# Mutational analysis of a nanobody designed against a bacterial cytotoxin

The target was a bacterial cytotoxin, or possibly one domain of it. The binding site combined a helical surface, bearing both lysines and hydrophobic side chains, with the N-terminal strand and neighboring residues.

Target sequence: MRMARTKLFKKDYKELPKTVQGKFKKKIVLFIGDIKHPSLRVKKMKGNTGVWEASVDMFYRFTFEIHPDHYILRRIGPHDRVLRNP

Starting nanobody sequence: QVQLQESGGGLVQAGGSLRLSCAASGTTFTFDFMGWYRQAPGKEREFVATIRIDGSTEYADSVKGRFTISRDNAKNTVYLQMNSLKPEDTAVYYCAVFRWGSANSNYDYHYWGQGTQVTVSS

A model of the two together, with the target as the first chain:
């Protein structure tokens, strides 16, 4: 099974503080096998776009799409930035 | 093609112990993390434990102090020592392995075993 990263996700990720990058790497352990874990706070984004969001921590989130055989990671960053540009 | 083979499941009484093993074959990769997840009947799959290539570990709160994860990179194998087992530990236990893609790749990869049943009777 695969997890695809968009060009925008890769750029967003590089701009993150190293501590946030580390927190994301820990969240991936939950994301791949325990997506309903309370700390991920997964929810569908408003507007029926087929886009979901999950938490890295209290201030950072990432967005993704769910496909039958993979996820697409779209954006990662501060709360408001991710909400404006999912 | 990457293949995962779990072993070590079975029936055990409460307070007992089991050791799960999962060997990865069909690859020359060393995985960035290897871990265990479990699914009890009627429940969602949940995280149990993970171990990274640098040896760092994380555990679900429900198993801390009772379960120990380890890995043998030479054998591409991950282990889960489960002590002080409780009936709520009853589940199918799945091994999973994860590798970040290279800088030129748009993909990261994860693979799942078929699962091994652990049943803890009171």

Structures and outcomes were computed rather than measured, with each effect inferred by comparing predicted interfaces. Each design was compared with the parent sequence, meaning the best design up to that point. All mutations were in the nanobody, which was numbered sequentially rather than by an antibody convention.

## 1. Arg52Phe and Glu58Met

With Arg52Phe and Glu58Met in CDR2, the binder was predicted to grip the target better. Arg52 had only grazed the helix, whereas Phe52 packed against target Lys26 and Val29. Met58 kept the glutamate's contact with Lys26 and also reached target Val29 and Leu30. Nonpolar side chains probably suited this patch, although their contributions were not separated. Both mutations entered the parent sequence.

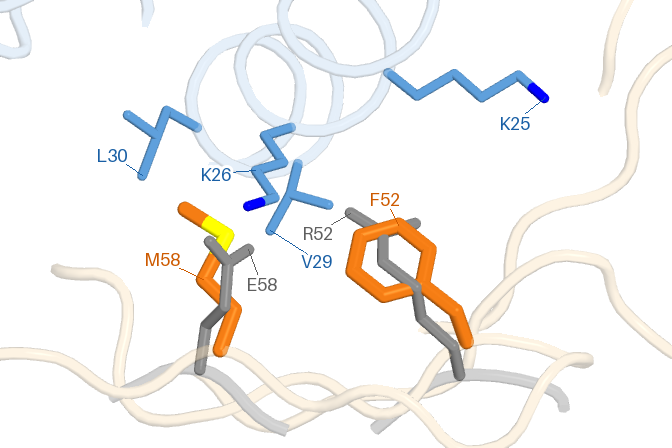
Arg52Phe and Glu58Met near target Lys26, Val29 and Leu30, with old side chains in gray, new ones in orange and target residues in blue. The close-ups each come from a single predicted structure, whose polar contacts are dashed; some don't hold up in repeat predictions, and the text doesn't count them.

## 2. Phe33Asp and Phe52Asn

The variant carrying Phe33Asp and Phe52Asn was expected to associate far less readily than the parent sequence. In CDR1, Phe33 had covered target Ile28, Val29 and Ile32, but aspartate retained only Val29. Asn52 made no stable contact. Small polar residues presumably left the hydrophobic helix face poorly covered.

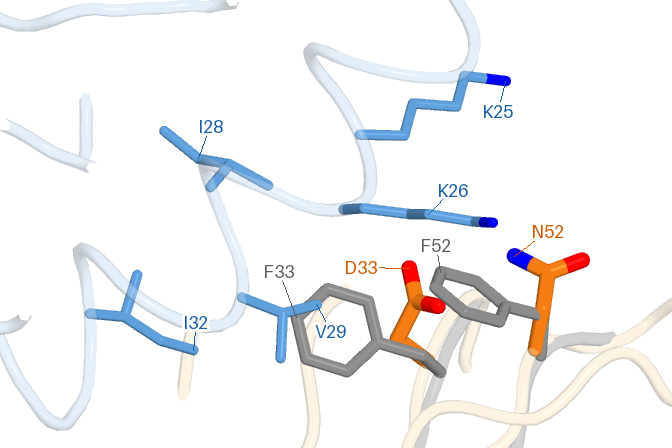
Phe33Asp and Phe52Asn beside target Lys26, Ile28, Val29 and Ile32.

## 3. Phe52Trp and Trp100Phe

Phe52Trp with Trp100Phe was computed to be strongly unfavorable. Trp52 kept target Val29 but exchanged Lys26 for Lys25 and Ile28. In CDR3, Phe100 lost the tryptophan's packing against target Phe24 and Ile28 and lay against Arg5 instead. Both positions remained aromatic, which suggested that ring size and placement mattered.

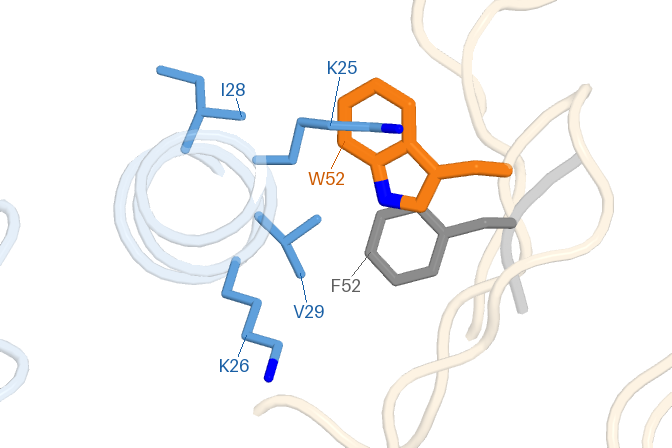
Phe52Trp beside target Lys25, Lys26, Ile28 and Val29.

## 4. Phe98Arg and Asn106Phe

With Phe98Arg and Asn106Phe in CDR3, the predicted grip was much weaker. Phe98 had spanned target Met3, Ile28 and Ile32, linking strand and helix, while arginine reached only Ile32. Phe106 packed on target Ala4 but lost the backbone hydrogen bond to Arg5. Placing a charge among hydrophobic residues was a plausible cause.

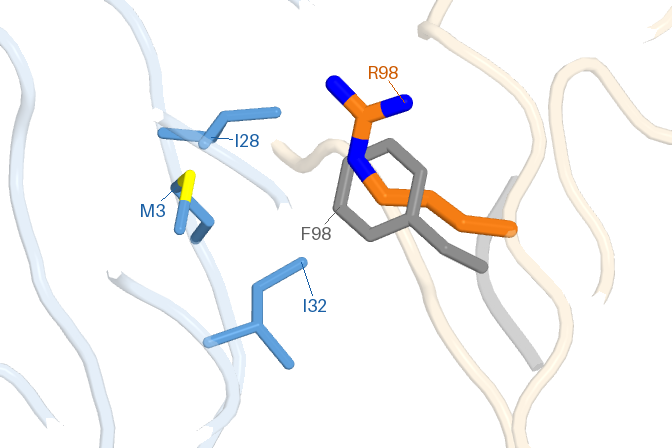
Phe98Arg beside target Met3, Ile28 and Ile32.

## 5. Gly101Ala and Tyr109Thr

The Gly101Ala and Tyr109Thr variant was expected to associate about as readily as the parent sequence, which was retained. Alanine, like glycine, only brushed target Arg5. Threonine gave up most of the tyrosine's packing on target Arg2, and backbone hydrogen bonds from binder Ser105 and Asn106 disappeared. These CDR3 contacts therefore seemed dispensable.

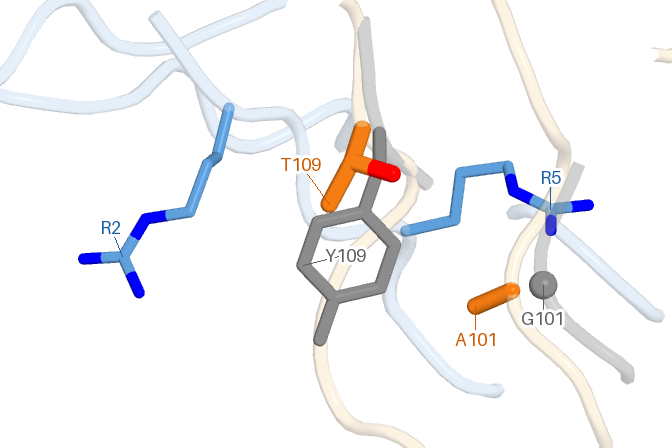
Tyr109Thr and Gly101Ala near target Arg2 and Arg5.

## 6. Phe52Lys

Phe52Lys had essentially no predicted effect and was not adopted. Lysine lost the ring's packing on target Lys26 and Val29, while framework Phe47 regained contact with target Asp34. An aromatic residue at position 52 thus appeared optional, perhaps because the framework compensated or because Met58 supplied much of the earlier gain.

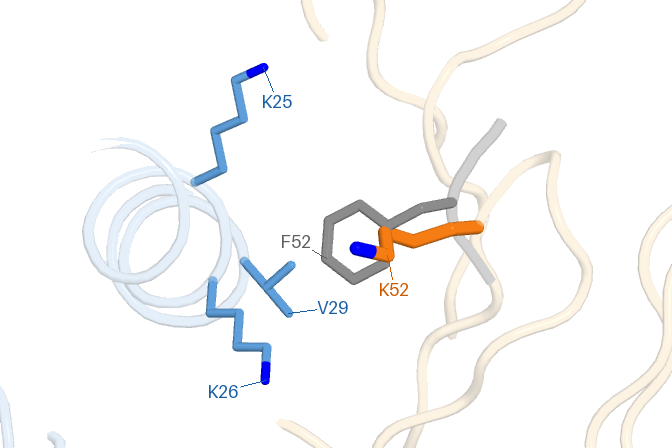
Phe52Lys near target Lys25, Lys26 and Val29.

## 7. Gly101Val and Asn106Asp

With Gly101Val and Asn106Asp, the modelled binder held the target less well. Val101 gained a backbone hydrogen bond to target Arg5, whereas Asp106 lost the one that asparagine had made. Binder Phe98 also parted from target Ile32. A branched residue in place of flexible glycine may have distorted CDR3, but neither mutation was tested alone.

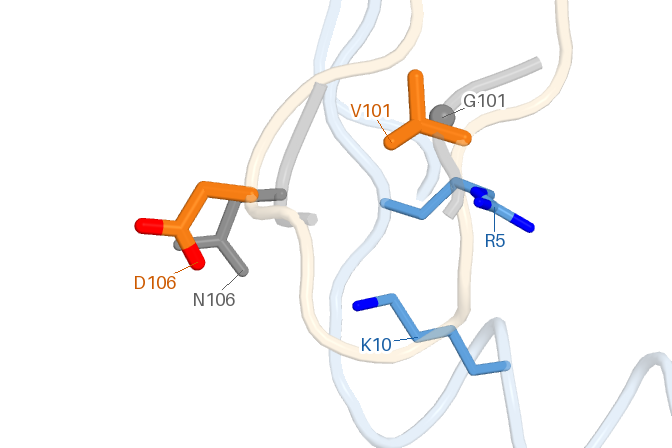
Asn106Asp and Gly101Val near target Arg5 and Lys10.

## 8. Phe52Glu and Met58Glu

The Phe52Glu and Met58Glu variant was predicted to associate far less readily. Glu58 formed a salt bridge with target Lys26 but abandoned Val29 and Leu30, and Glu52 found no lasting partner. An exposed ion pair apparently could not replace the hydrophobic packing, despite the helix's positive charge.

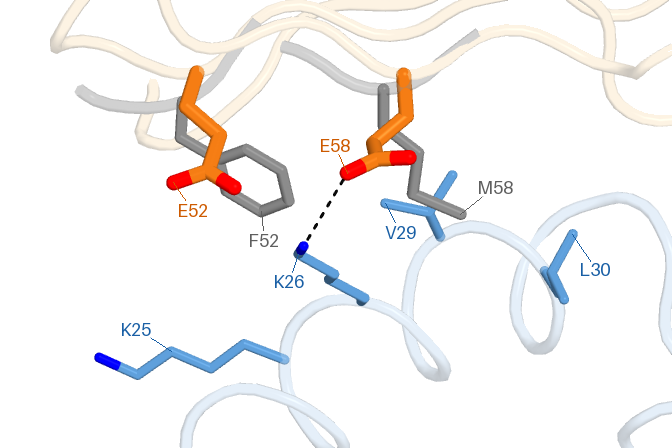
Met58Glu and Phe52Glu near target Lys26, Val29 and Leu30.

## 9. Phe98Met and Asp108Ile

Phe98Met with Asp108Ile was computed to be roughly neutral, leaving the parent sequence unchanged. Met98 kept target Ile28 but lost Met3 and Ile32. Ile108 gave up the salt bridge to target Arg5, yet preserved the packing on Met3 and Arg5 and the backbone bond to Met3. New backbone hydrogen bonds from binder Arg45, Ser102 and Ser105 may have offset the losses.

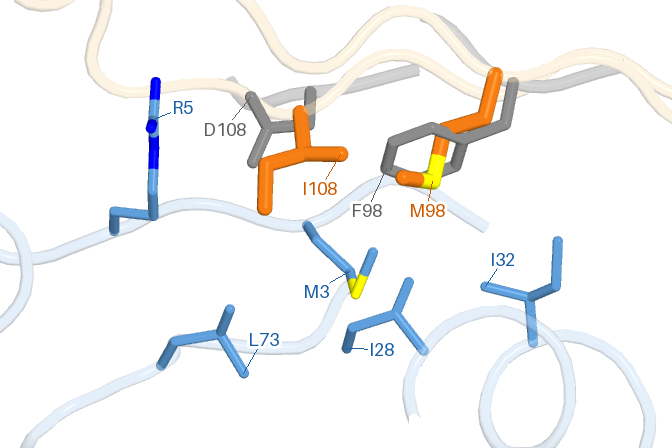
Asp108Ile and Phe98Met near target Met3, Arg5, Ile28 and Ile32.

## 10. Phe33Arg and Phe52Glu

With Phe33Arg and Phe52Glu, the predicted grip was far worse. The complex could not be modelled reliably, so no new contacts could be assigned. Both mutations put charges in place of rings that had packed around target Val29, probably a poor match for that nonpolar surface.

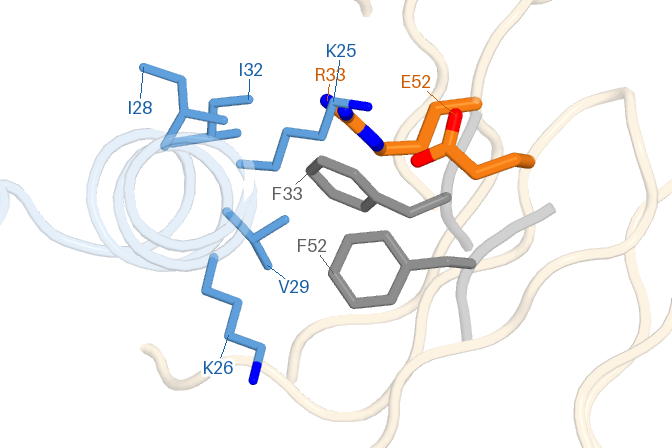
Phe33Arg and Phe52Glu with target Lys26, Ile28, Val29 and Ile32.

## 11. Tyr107Trp

The Tyr107Trp variant was expected to associate more readily than the parent sequence. Tyrosine at this CDR3 position had packed on target Arg2 and Ala4, and tryptophan added Met3 and His70. The larger ring probably covered the strands more fully, outweighing the loss of binder Asn106's backbone bond to target Arg5. The mutation was carried forward.

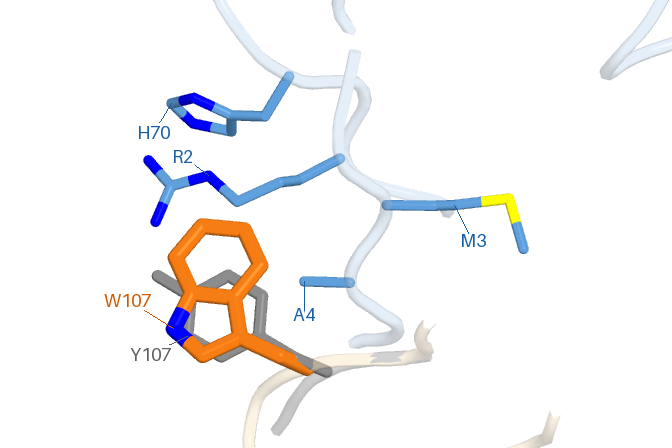
Tyr107Trp beside target Arg2, Met3, Ala4 and His70.

## 12. Phe33Arg and Ser102Lys

Phe33Arg with Ser102Lys was predicted to be strongly unfavorable. Arg33 merely skimmed target Ile28, Val29 and Ile32, and binder Phe98 lost its hold on target Met3 and Ile28. Lys102, replacing a serine with no stable contact, only grazed target Lys10. Disruption of the hydrophobic cluster seemed the likelier explanation.

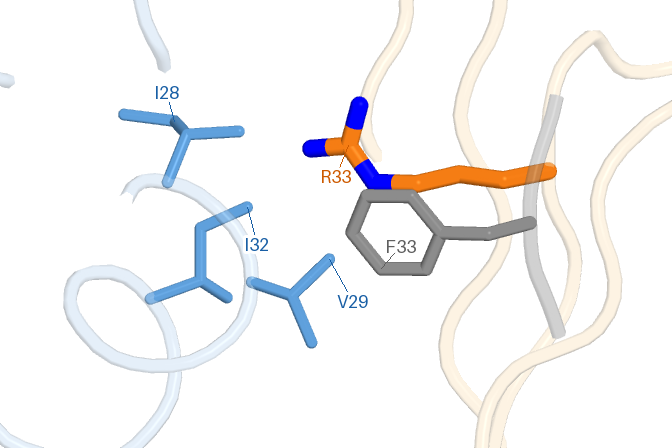
Phe33Arg beside target Ile28, Val29 and Ile32.

## 13. Phe33Met

With Phe33Met alone, the binder was predicted to grip less well. Methionine retained target Ile28 and Val29 but not Ile32. Binder Tyr37 also lost target Ile32, and binder Phe98 lost target Ile28. Hydrophobicity alone appeared insufficient here, perhaps because the rigid ring also supported neighboring side chains.

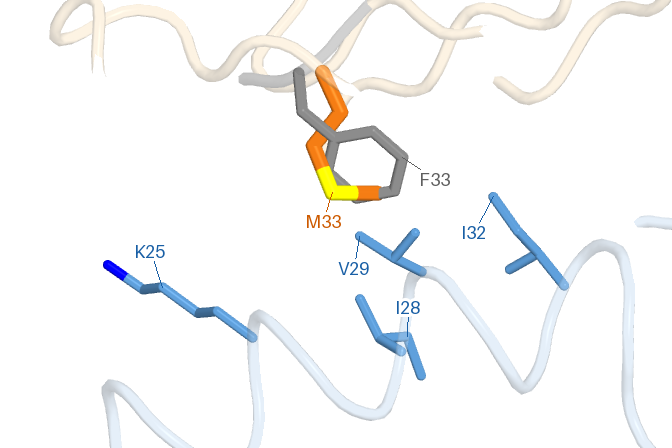
Phe33Met beside target Lys25, Ile28, Val29 and Ile32.

## 14. Phe52His and Trp107Asn

The Phe52His and Trp107Asn variant was expected to associate much less readily. His52 made no persistent contact. Asn107 packed on and hydrogen-bonded to target Arg2 but lost Met3, Ala4 and His70. Since lost packing at position 52 had been tolerated in design 6, removal of the tryptophan was probably the greater cost.

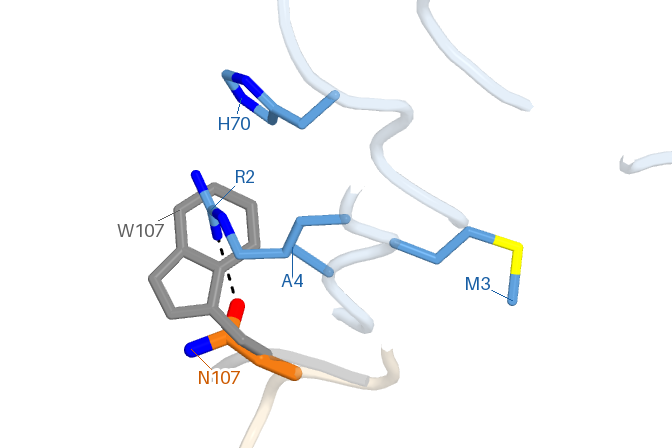
Trp107Asn beside target Arg2, Met3, Ala4 and His70.

## 15. Asn106Asp and His110Tyr

Asn106Asp with His110Tyr was computed to be favorable, and both joined the parent sequence. Tyr110 kept the histidine's packing on target Met1 and Ile32, added Arg2, and paired its backbone with that of Met1. Asp106, like asparagine, lay only loosely against the strand. The contacts pointed toward the tyrosine, although aspartate might have helped electrostatically near target Arg5.

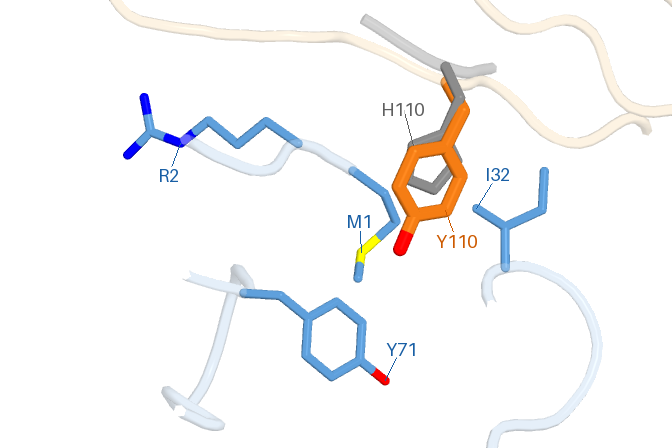
His110Tyr beside target Met1, Arg2, Ile32 and Tyr71.

## 16. Trp100Met and Asp106Ser

With Trp100Met and Asp106Ser, the modelled grip was weaker. Met100 retained target Arg5 but lost Phe24 and Ile28, while Ser106 restored the backbone bond to Arg5. As in design 3, the smaller residue at position 100 no longer packed on the helix, and the recovered bond apparently did not compensate.

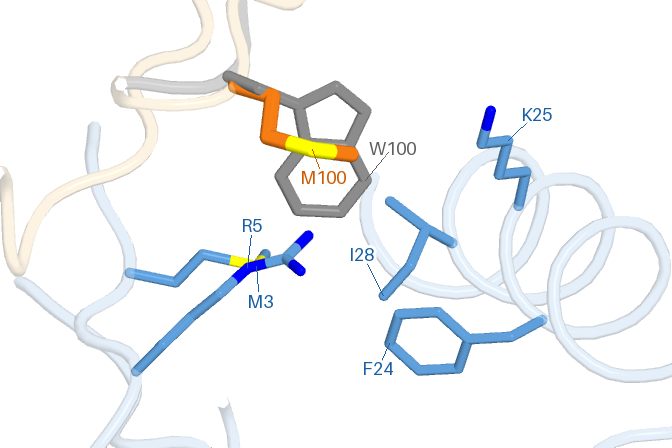
Trp100Met near target Arg5, Phe24 and Ile28.

## 17. Thr50Lys and Phe98Val

The Thr50Lys and Phe98Val variant was predicted to associate far less readily, and no dependable binding geometry emerged. In CDR2, Thr50 had packed on target Val29, where a long, charged lysine might not fit. Valine was perhaps too short to link target Met3, Ile28 and Ile32 as Phe98 had. Either could have been responsible.

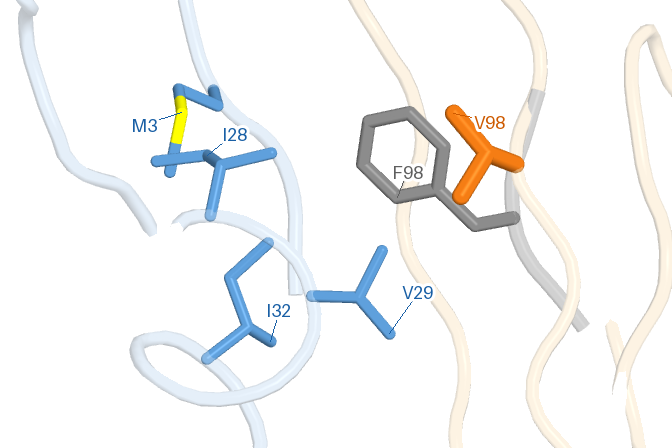
Phe98Val with target Met3, Ile28, Val29 and Ile32.

## 18. Phe52Glu and Asp108Val

Phe52Glu with Asp108Val was computed to be unfavorable. Glu52 traded packing on target Lys26 and Val29 for a salt bridge to Lys26. Val108 kept the backbone bond to target Met3 and packed on Met3 and Arg5, without the aspartate's salt bridge. Binder Phe33 also lost target Ile28 and Ile32, which may have mattered more than either ion pair.

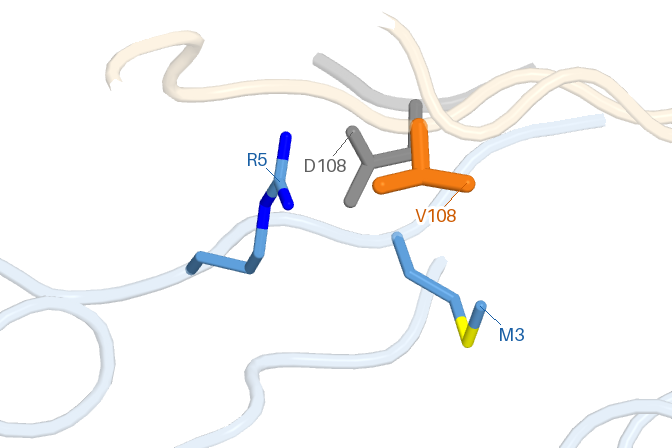
Asp108Val beside target Met3 and Arg5.

## The final design and the target's preferences

Design 15 was the best overall, combining Arg52Phe, Glu58Met, Asn106Asp, Tyr107Trp and His110Tyr. Its interface was modelled with confidence, and it was predicted to bind far better than the starting nanobody.

Final sequence: QVQLQESGGGLVQAGGSLRLSCAASGTTFTFDFMGWYRQAPGKEREFVATIFIDGSTMYADSVKGRFTISRDNAKNTVYLQMNSLKPEDTAVYYCAVFRWGSANSDWDYYYWGQGTQVTVSS

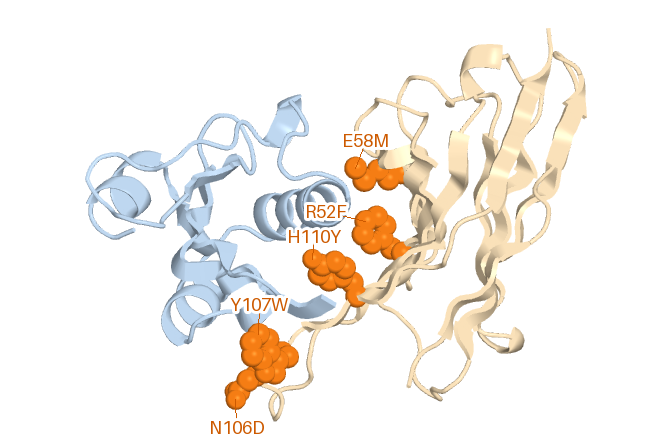
The final complex, with the target in pale blue, the binder in pale orange and side chains that differ from the start as orange spheres.

The predictions favored broad nonpolar coverage of two adjoining surfaces. On the helix, target Phe24, Ile28, Val29 and Ile32 were best served by binder Phe33, Phe98 and Trp100, with Met58 extending the coverage to target Leu30. Phe33 was preferred even to methionine, while Met98 was tolerated in combination with Ile108. Along the target's N-terminal strand, the predictions favored large aromatics, most clearly Trp107 and probably Tyr110, with backbone pairing from binder positions 108 and 110. Framework Tyr37, Arg45, Phe47 and Trp112 also contacted the helix but were never varied.

Binder positions 52, 106, 108 and 109 appeared more permissive, although every design with Glu52 fared worse. The predictions argued against charges at binder positions 33, 98 and probably 50, against shrinking either CDR3 tryptophan, and against giving up hydrophobic packing for salt bridges to target Lys26.